Nanobody variants against a Planctomycetota anti-sigma factor antagonist

The surface that this nanobody covered on its target, an anti-sigma factor antagonist from Planctomycetota, was a largely hydrophobic helical patch bordered by loops. Every structure and every effect on binding described here was computed, and none was measured.

Target sequence: MADPTTRLKVKHQGGVSIVEFADRKILDELCIHEIQEELASLVDSKTAGNLLLSFKNVDHLSSAALGMLITLKRKVEEAKGQLKLSDINPQIFEVFKITRLNKIFDIHPTGDKAIASF

Starting nanobody: QVQLQESGGGLVQPGGSLRLSCAASGFTLALYLNYWVRQAPEKGLEWVSTIIGPGGSTYYKDSVKGRFTVSRDNAKNTLYLQMNSLKPEDAAQYYCATLSSYSILQSYRGQGTQVTVSS

The predicted pose of the binder on its target:
């Protein structure tokens, strides 16, 4: 009897679900699929209408991970919530700027600033 | 082997239209983030448009919104940029690009195609 392995660390504060990733690298399809399922469950349960994803522990992403984030953004908005991202490291953030994802997502330098903006 | 090949550039008068194509091989465009950038002489790379995800969500630089349309033909594995009402400031070398499925810190970019707008 073991708890399912989870890829997310979740806490709830002031009507916001704050998510940190357990993985430093979010690259392969299995990792992304499991993260997507856990995030979808949070949104579907209506306990996470407002969602903050902290990338504090994340060093690397794949293009598929970005696709997952776009899908999540749409799902949160359909549930009438807000999705915010924080703590994206400088190398990853430069890719967001080049592709203009920095204007598509609501990105904050720190989790505390993101929380204050809900 | 991942490869991107742009085509469709050329010389056009102001107000004219061009359609750029970007044929992809070695990977499936729809699974990746795809974007267009351009570079005019003595300028840096400038983002033009992005299309991302299986649903094909599209985003545009403000100055081209309403004039340019990015699209993807999944059956042909080809990215397009339809450019209407071209202005002299649109003249540039246009590149299509794709973020790697292995890491967004690695990207692939074609050789580019030249768009010239002359009065």
């Amino acid at each position: 009897m073991a708890d399912p392995t989870t890829r997310l660390k979740v806490k709830h504060q002031g009507g916001v679900s704050i998510v940190e990733f357990a993985d430093r690298k979010i690259l392969d399809e299995l990792c992304i699929h499991e993260i997507q399922e856990e995030l979808a469950s949070l949104v579907d349960s209506k306990t996470a209408g407002n969602l903050l994803l902290s990338f504090k522990n994340v060093d690397h992403l794949s293009s598929a991970a970005l696709g997952m984030l776009i899908t999540l953004k749409r799902k949160v908005e359909e549930a009438k919530g807000q999705l915010k991202l924080s703590d994206i490291n400088p190398q990853i953030f430069e890719v967001f700027k080049i592709t203009r994802l920095n204007k598509i997502f609501d990105i904050h330098p720190t989790g505390d600033k993101a929380i204050a903006s809900f | 082997q991942v490869q991107l090949q742009e085509s469709g550039g050329g010389l056009v008068q102001p107000g004219g239209s061009l359609r750029l194509s970007c044929a992809a091989s070695g990977f499936t465009l729809a699974l990746y983030l795809n974007y267009w950038v351009r570079q005019a002489p003595e300028k840096g790379l400038e983002w033009v448009s992005t299309i991302i995800g299986p649903g094909g969500s599209t985003y545009y630089k403000d100055s081209v919104k309403g004039r340019f349309t990015v699209s993807r033909d999944n059956a042909k594995n080809t990215l397009y940029l339809q450019m209407n009402s071209l202005k002299p400031e649109d003249a540039a070398q246009y590149y299509c690009a794709t973020l790697s499925s292995y890491s967004i810190l690695q990207s692939y970019r074609g050789q580019g195609t030249q768009v010239t707008v002359s009065s």

Numbering is sequential along each chain and follows no antibody scheme. At the start, binder L33, Y35 and L99 surrounded target T99, while binder W47 and T50 hydrogen-bonded to its backbone. In CDR2, I52 rested on target L66, G67 and I70, and Y59 on target I104. In CDR3, I104 paired its backbone with that of target L61, and L105 met target H60, Q91 and I92. Each step mutated the current lead, initially this starting nanobody.

With S101P in CDR3, predicted binding was essentially unchanged. Serine and proline both only grazed target S62 and S63, and a new hydrogen bond from binder S57 to target R74 brought no evident benefit. The mutation was not kept.

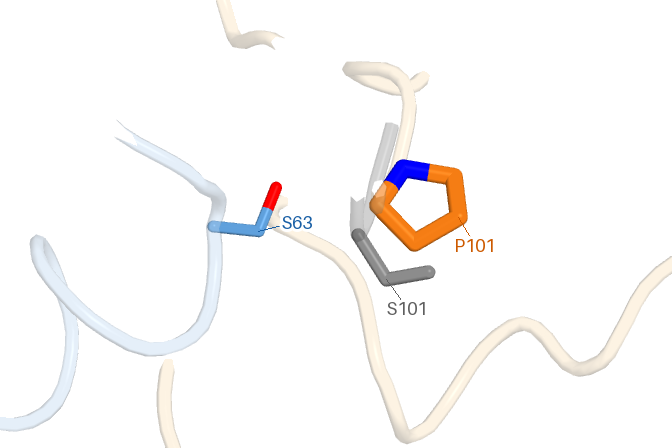
S101P near target S63, with the old side chain gray, the new one orange and the target residue blue. Only one of the repeated predictions is pictured each time, with dashes for its possible hydrogen bonds; the text goes by what most predictions agree on, which may be fewer bonds.

L31N + S103D increased predicted affinity and became the current lead. In CDR3, S103 had only brushed the target, whereas D103 lay against target H60 and hydrogen-bonded to it. CDR1 position 31 stayed peripheral, near target S63. Pairing a carboxylate with histidine is a plausible source of the gain, but neither mutation was tested alone.

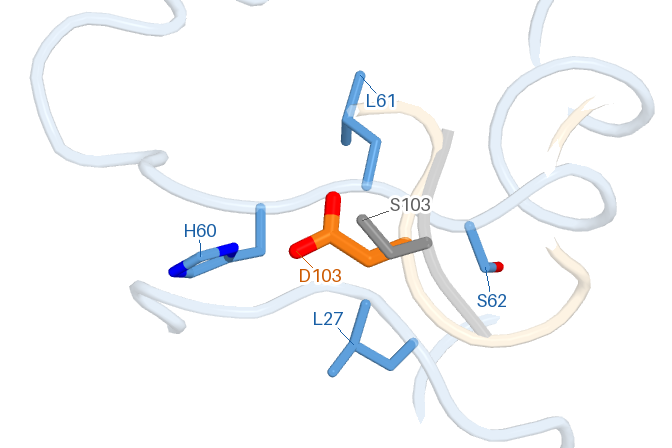
S103D beside target L27, H60, L61 and S62.

L33F + D103S was predicted to bind far worse. In CDR1, L33 had contacted target T99 and L101; phenylalanine exchanged T99 for L66, and binder I52 lost target L66 and G67. S103 still hydrogen-bonded to target H60, so crowding by the ring seems the likelier cause.

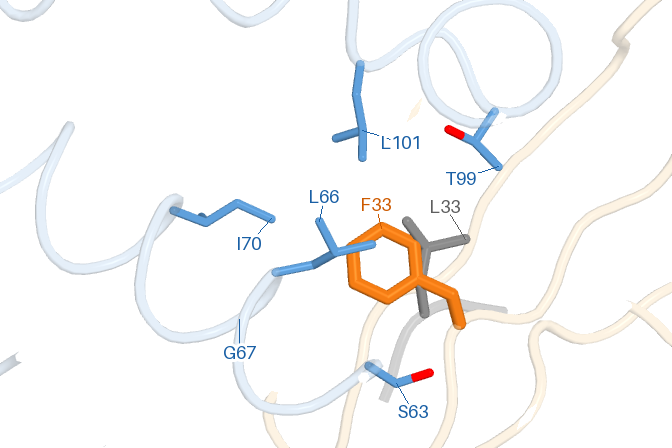
L33F among target L66, G67, T99 and L101.

Predicted affinity decreased sharply with S101Y + I104M, both in CDR3. Y101 added hydrogen bonds to target E29 and S63. M104 kept the backbone pairing with target L61 and reached I92 and F96, but left S62. Binder L33 and D103 also lost their packing against target L101 and H60, respectively, suggesting that the new contacts came at the expense of the existing fit.

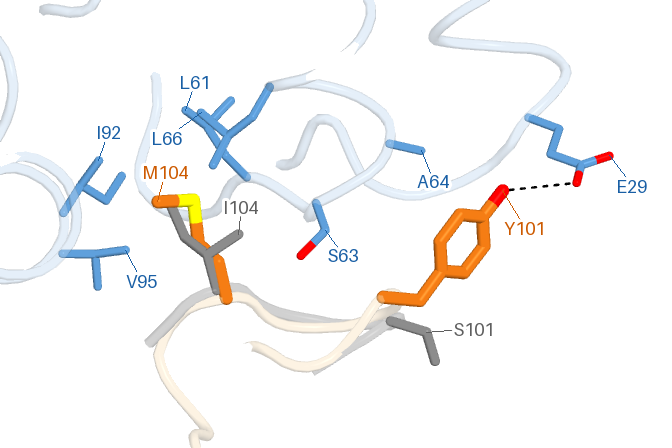
S101Y + I104M with target E29, L61, S63, L66 and I92.

L105Q left predicted binding about the same and was not carried forward. Glutamine preserved this CDR3 position's contacts with target Q91 and I92 and added hydrogen bonds to H60 and the D59 backbone. Those bonds may only have repaid the cost of taking the amide out of water.

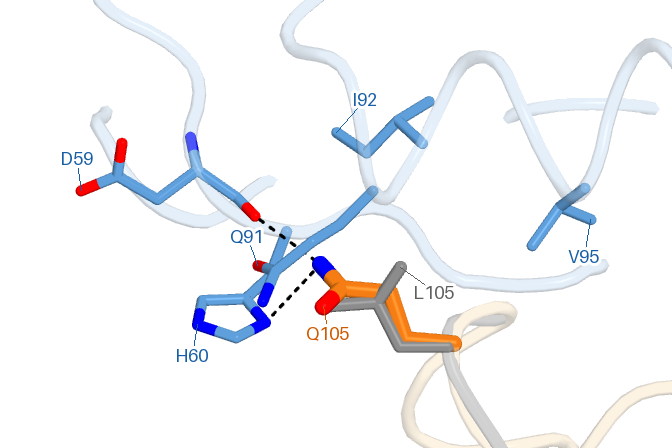
L105Q near target D59, H60, Q91 and I92.

L33F + L105F was a much poorer predicted binder. F105 extended its reach to target H60 and V95, but F33 again left target T99 for L66, and framework W47 lost its hold on T99 as well. Both variants with F33 displaced neighboring contacts, which suggests too little room for a ring, although L33F was never isolated.

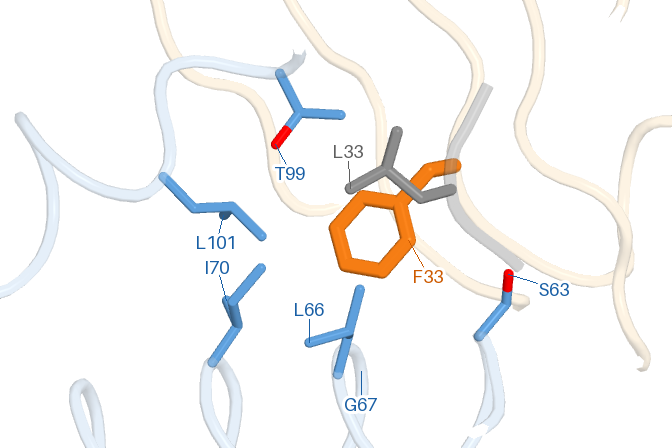
L33F with target S63, L66, G67, T99 and L101.

S57Y + S101P improved predicted binding and became the current lead. In CDR2, the small S57 had scarcely reached the target, while tyrosine lay across target I70, R74 and I104. Nearby, binder Y59 gained a hydrogen bond to the target T99 backbone, although binder D103 and L99 lost theirs to target H60 and S63. Since S101P alone had been neutral earlier, the surface covered by the ring probably supplied the gain.

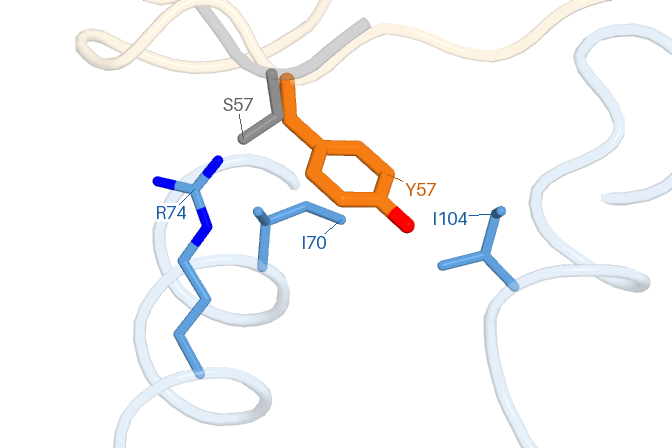
S57Y beside target I70, R74 and I104.

P101L + D103Y reduced predicted binding. In CDR3, leucine reached target L61, S62, L66 and V95, while tyrosine found no lasting partner. Binder I104 already occupied that patch in the current lead, so the leucine may have competed with it. Binder Y32, L33 and I52 also lost contacts.

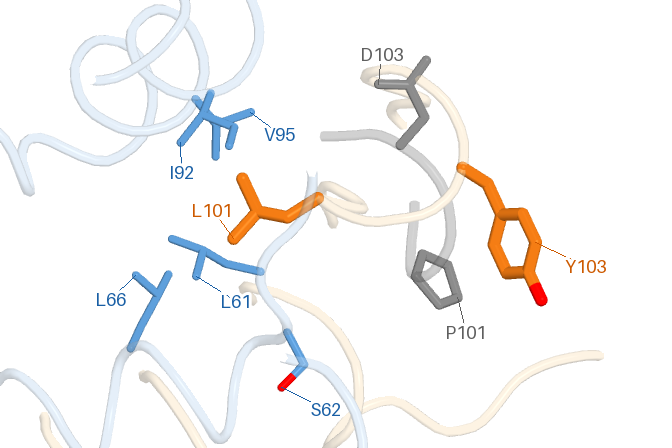
P101L + D103Y near target L61, L66 and V95, with the old binder laid onto the new pose.

S100M + I104M was predicted to bind worse. M100 gave up the faint contact of serine with target S63, and M104 stayed on the hydrophobic patch but lost the backbone hydrogen bond to target L61. Branched isoleucine may hold this part of CDR3 in place better than flexible methionine does.

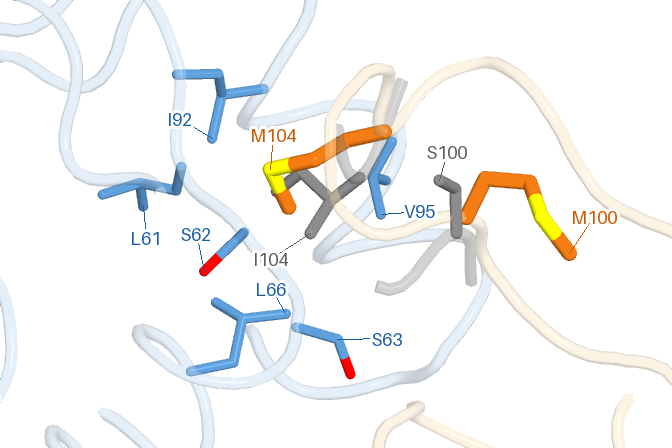
S100M + I104M with target L61, S63, L66 and V95.

With T50F + D103K, predicted affinity decreased greatly. The variant could not be placed reliably on the target, so its contacts offer no explanation. Phenylalanine did remove the CDR2 hydroxyl that had bonded to the target T99 backbone, and lysine reversed a charge near target H60; either could have mattered.

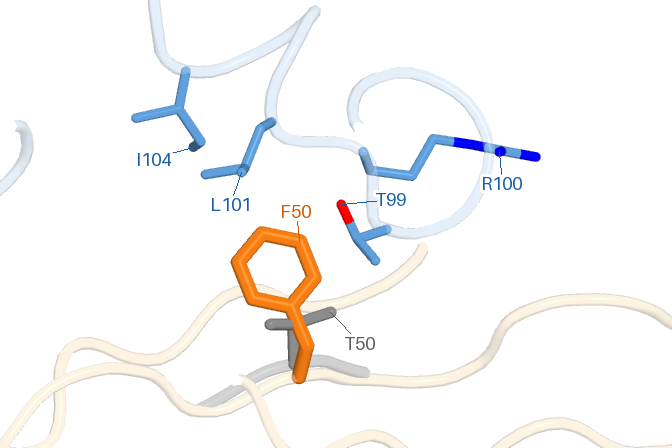
T50F near target T99, R100 and L101, with the variant laid onto the earlier design's pose.

L99Q + L105Y made a far poorer predicted binder. Binder L99 had rested on target V95 and T99, but glutamine only skimmed V95. Tyrosine at 105 lost target Q91 and I92 and settled nowhere else. CDR3 thus shed nonpolar contact at both positions, a likely reason for the drop.

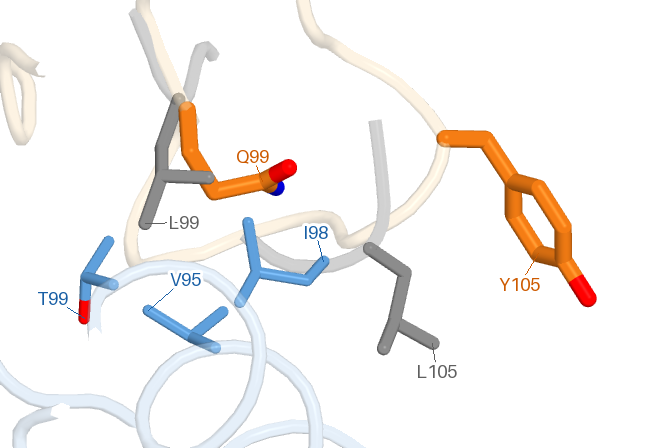
L99Q + L105Y near target V95, I98 and T99, with the old binder laid onto the new pose.

Y59Q, in CDR2, reduced predicted binding. Tyrosine had hydrogen-bonded to the target T99 backbone and spread over T99, R100, L101 and I104, whereas glutamine merely brushed target K103. Glutamine can form hydrogen bonds too, but apparently could not match the ring's reach and flat surface.

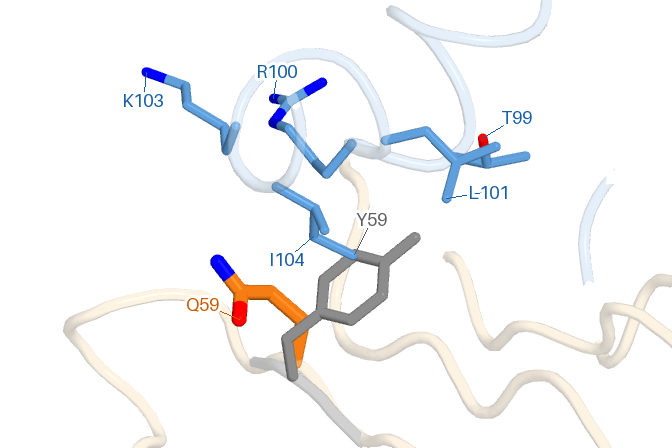
Y59Q among target T99, R100, L101, K103 and I104.

With Y57F, predicted affinity held about level, and tyrosine was retained. Phenylalanine kept target I70 and I104 while losing R74, which suggests that the ring mattered more than its hydroxyl.

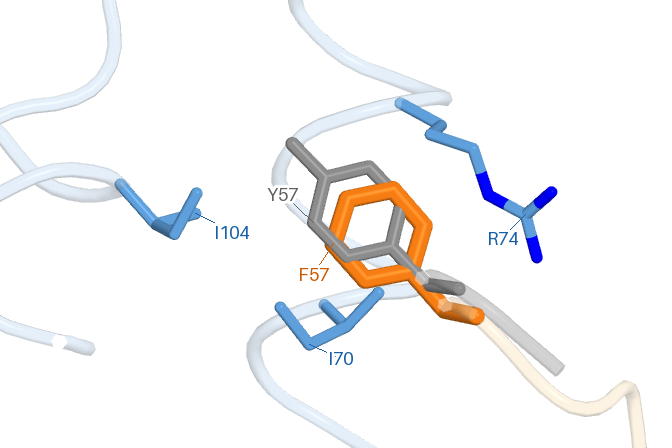
Y57F beside target I70, R74 and I104.

G53S left predicted binding essentially unchanged and was set aside. Either residue at this CDR2 position made only glancing contact with target G67, and a new contact between binder P54 and G67 made no evident difference.

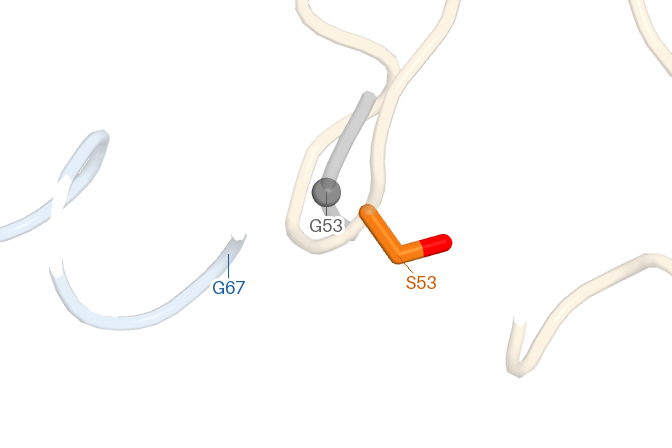
G53S near target G67.

L99M + I104M greatly decreased predicted affinity. M99 kept target V95 but traded T99 for I98, while M104 lost the backbone pairing with target L61 and left the hydrophobic patch for E94. The nanobody shifted on the target, and binder W47 and I52 lost their packing against target T99 and G67, respectively. Methionine is also nonpolar, so side-chain shape probably mattered at one or both CDR3 positions.

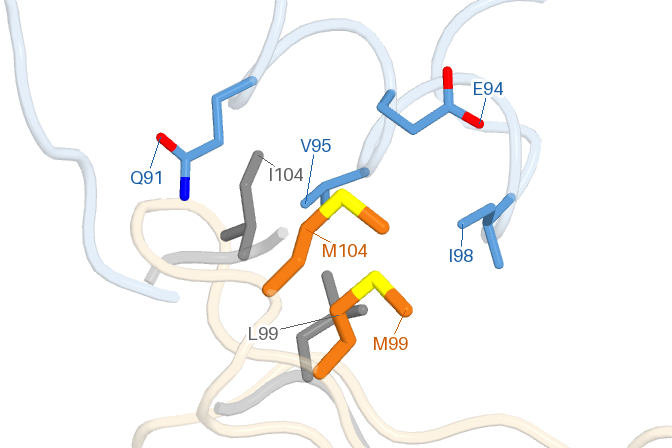
L99M + I104M near target Q91, E94, V95 and I98, with the old binder laid onto the new pose.

Y32T was predicted to bind better and became the current lead. The smaller CDR1 residue stayed against target S63 and let go of A64, while the backbone of binder S100 gained a hydrogen bond to S63. Removing the bulky ring may have let CDR3 settle against that serine.

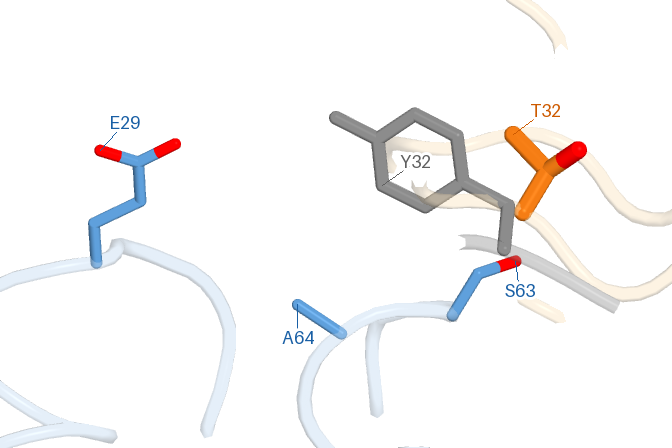
Y32T with target E29, S63 and A64.

T32H + N34P strongly reduced predicted binding. Histidine touched target S63 and A64, as tyrosine once had, and position 34 made no stable contact before or after, so the contacts do not explain the size of the loss. Proline may have distorted the backbone between binder L33 and Y35.

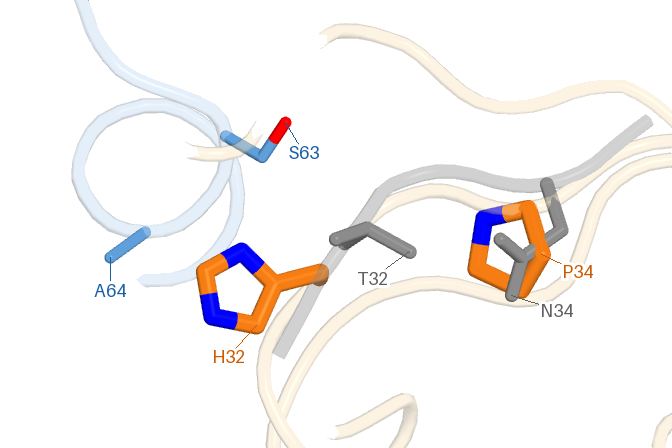
T32H + N34P near target S63 and A64.

S100G was predicted to bind about as well as the current lead and was not adopted. The hydrogen bond to target S63 came from the CDR3 backbone and survived removal of the side chain.

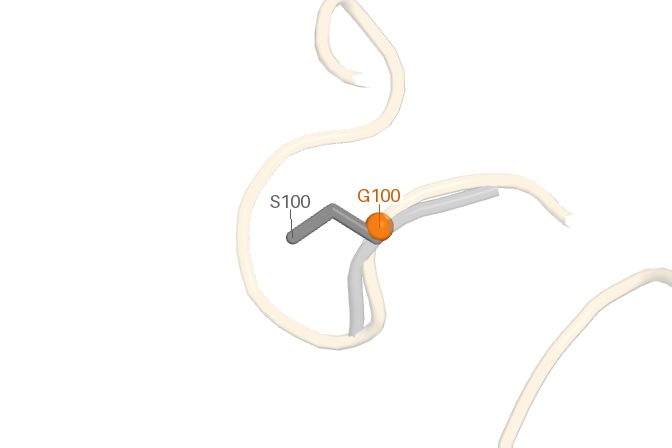
S100G, with no target residue close enough to be drawn.

With Y57V + Y59N, predicted affinity decreased. Valine kept target I70 but lost target I104, and asparagine lost the bond to the target T99 backbone and retained only light contacts. Binder D103 regained target H60, which apparently did not make up for removing both CDR2 rings.

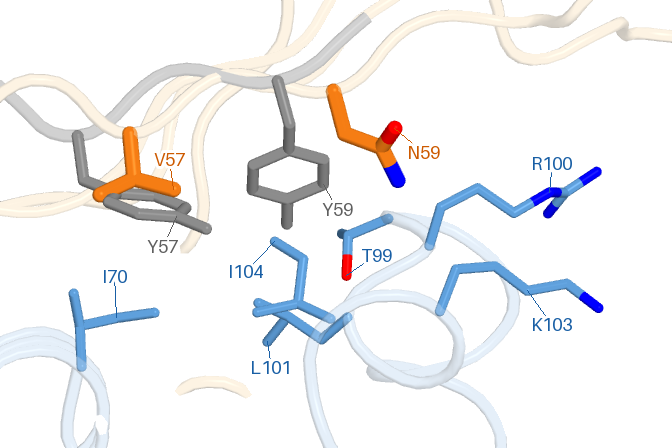
Y57V + Y59N with target I70, T99, R100, K103 and I104.

The best design overall carried L31N + Y32T + S57Y + S101P + S103D and was predicted to bind far better than the starting nanobody, with a confidently modelled interface.

Final nanobody: QVQLQESGGGLVQPGGSLRLSCAASGFTLANTLNYWVRQAPEKGLEWVSTIIGPGGYTYYKDSVKGRFTVSRDNAKNTLYLQMNSLKPEDAAQYYCATLSPYDILQSYRGQGTQVTVSS

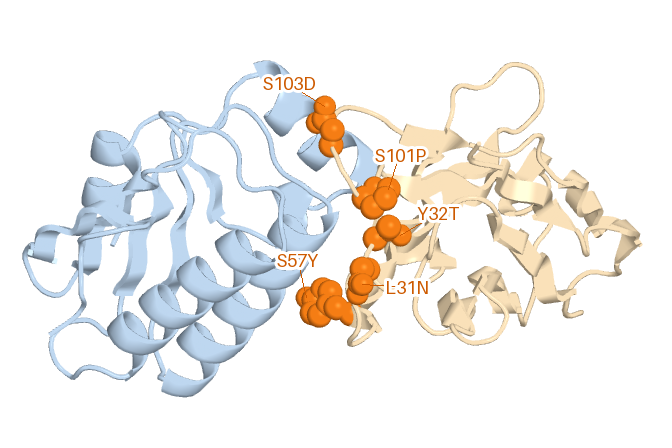
The whole final complex, with the target pale blue, the binder pale orange and the side chains that differ from the start as orange spheres.

For this target, the predictions favored a closely fitted aliphatic core: binder L33 and L99 around target T99, I52 on target L66, G67 and I70, and binder I104 on target L66 and V95, its backbone paired with target L61. Binder Y35, W47 and T50 completed the enclosure of target T99. They also favored aromatic rings at binder 57 and 59 over target I104, with tyrosine at 59 bonding to the target T99 backbone, and small residues at binder 32, 100 and 101 beside target S63. Binder 105 accepted leucine or glutamine, and aspartate suited 103, although its bond to target H60 came and went. The predictions argued against replacing binder Y59 with an amide and, on the evidence of paired mutations only, against rings at 33, 50 or 105, proline at 34, methionine at 99 or 104, and glutamine at 99.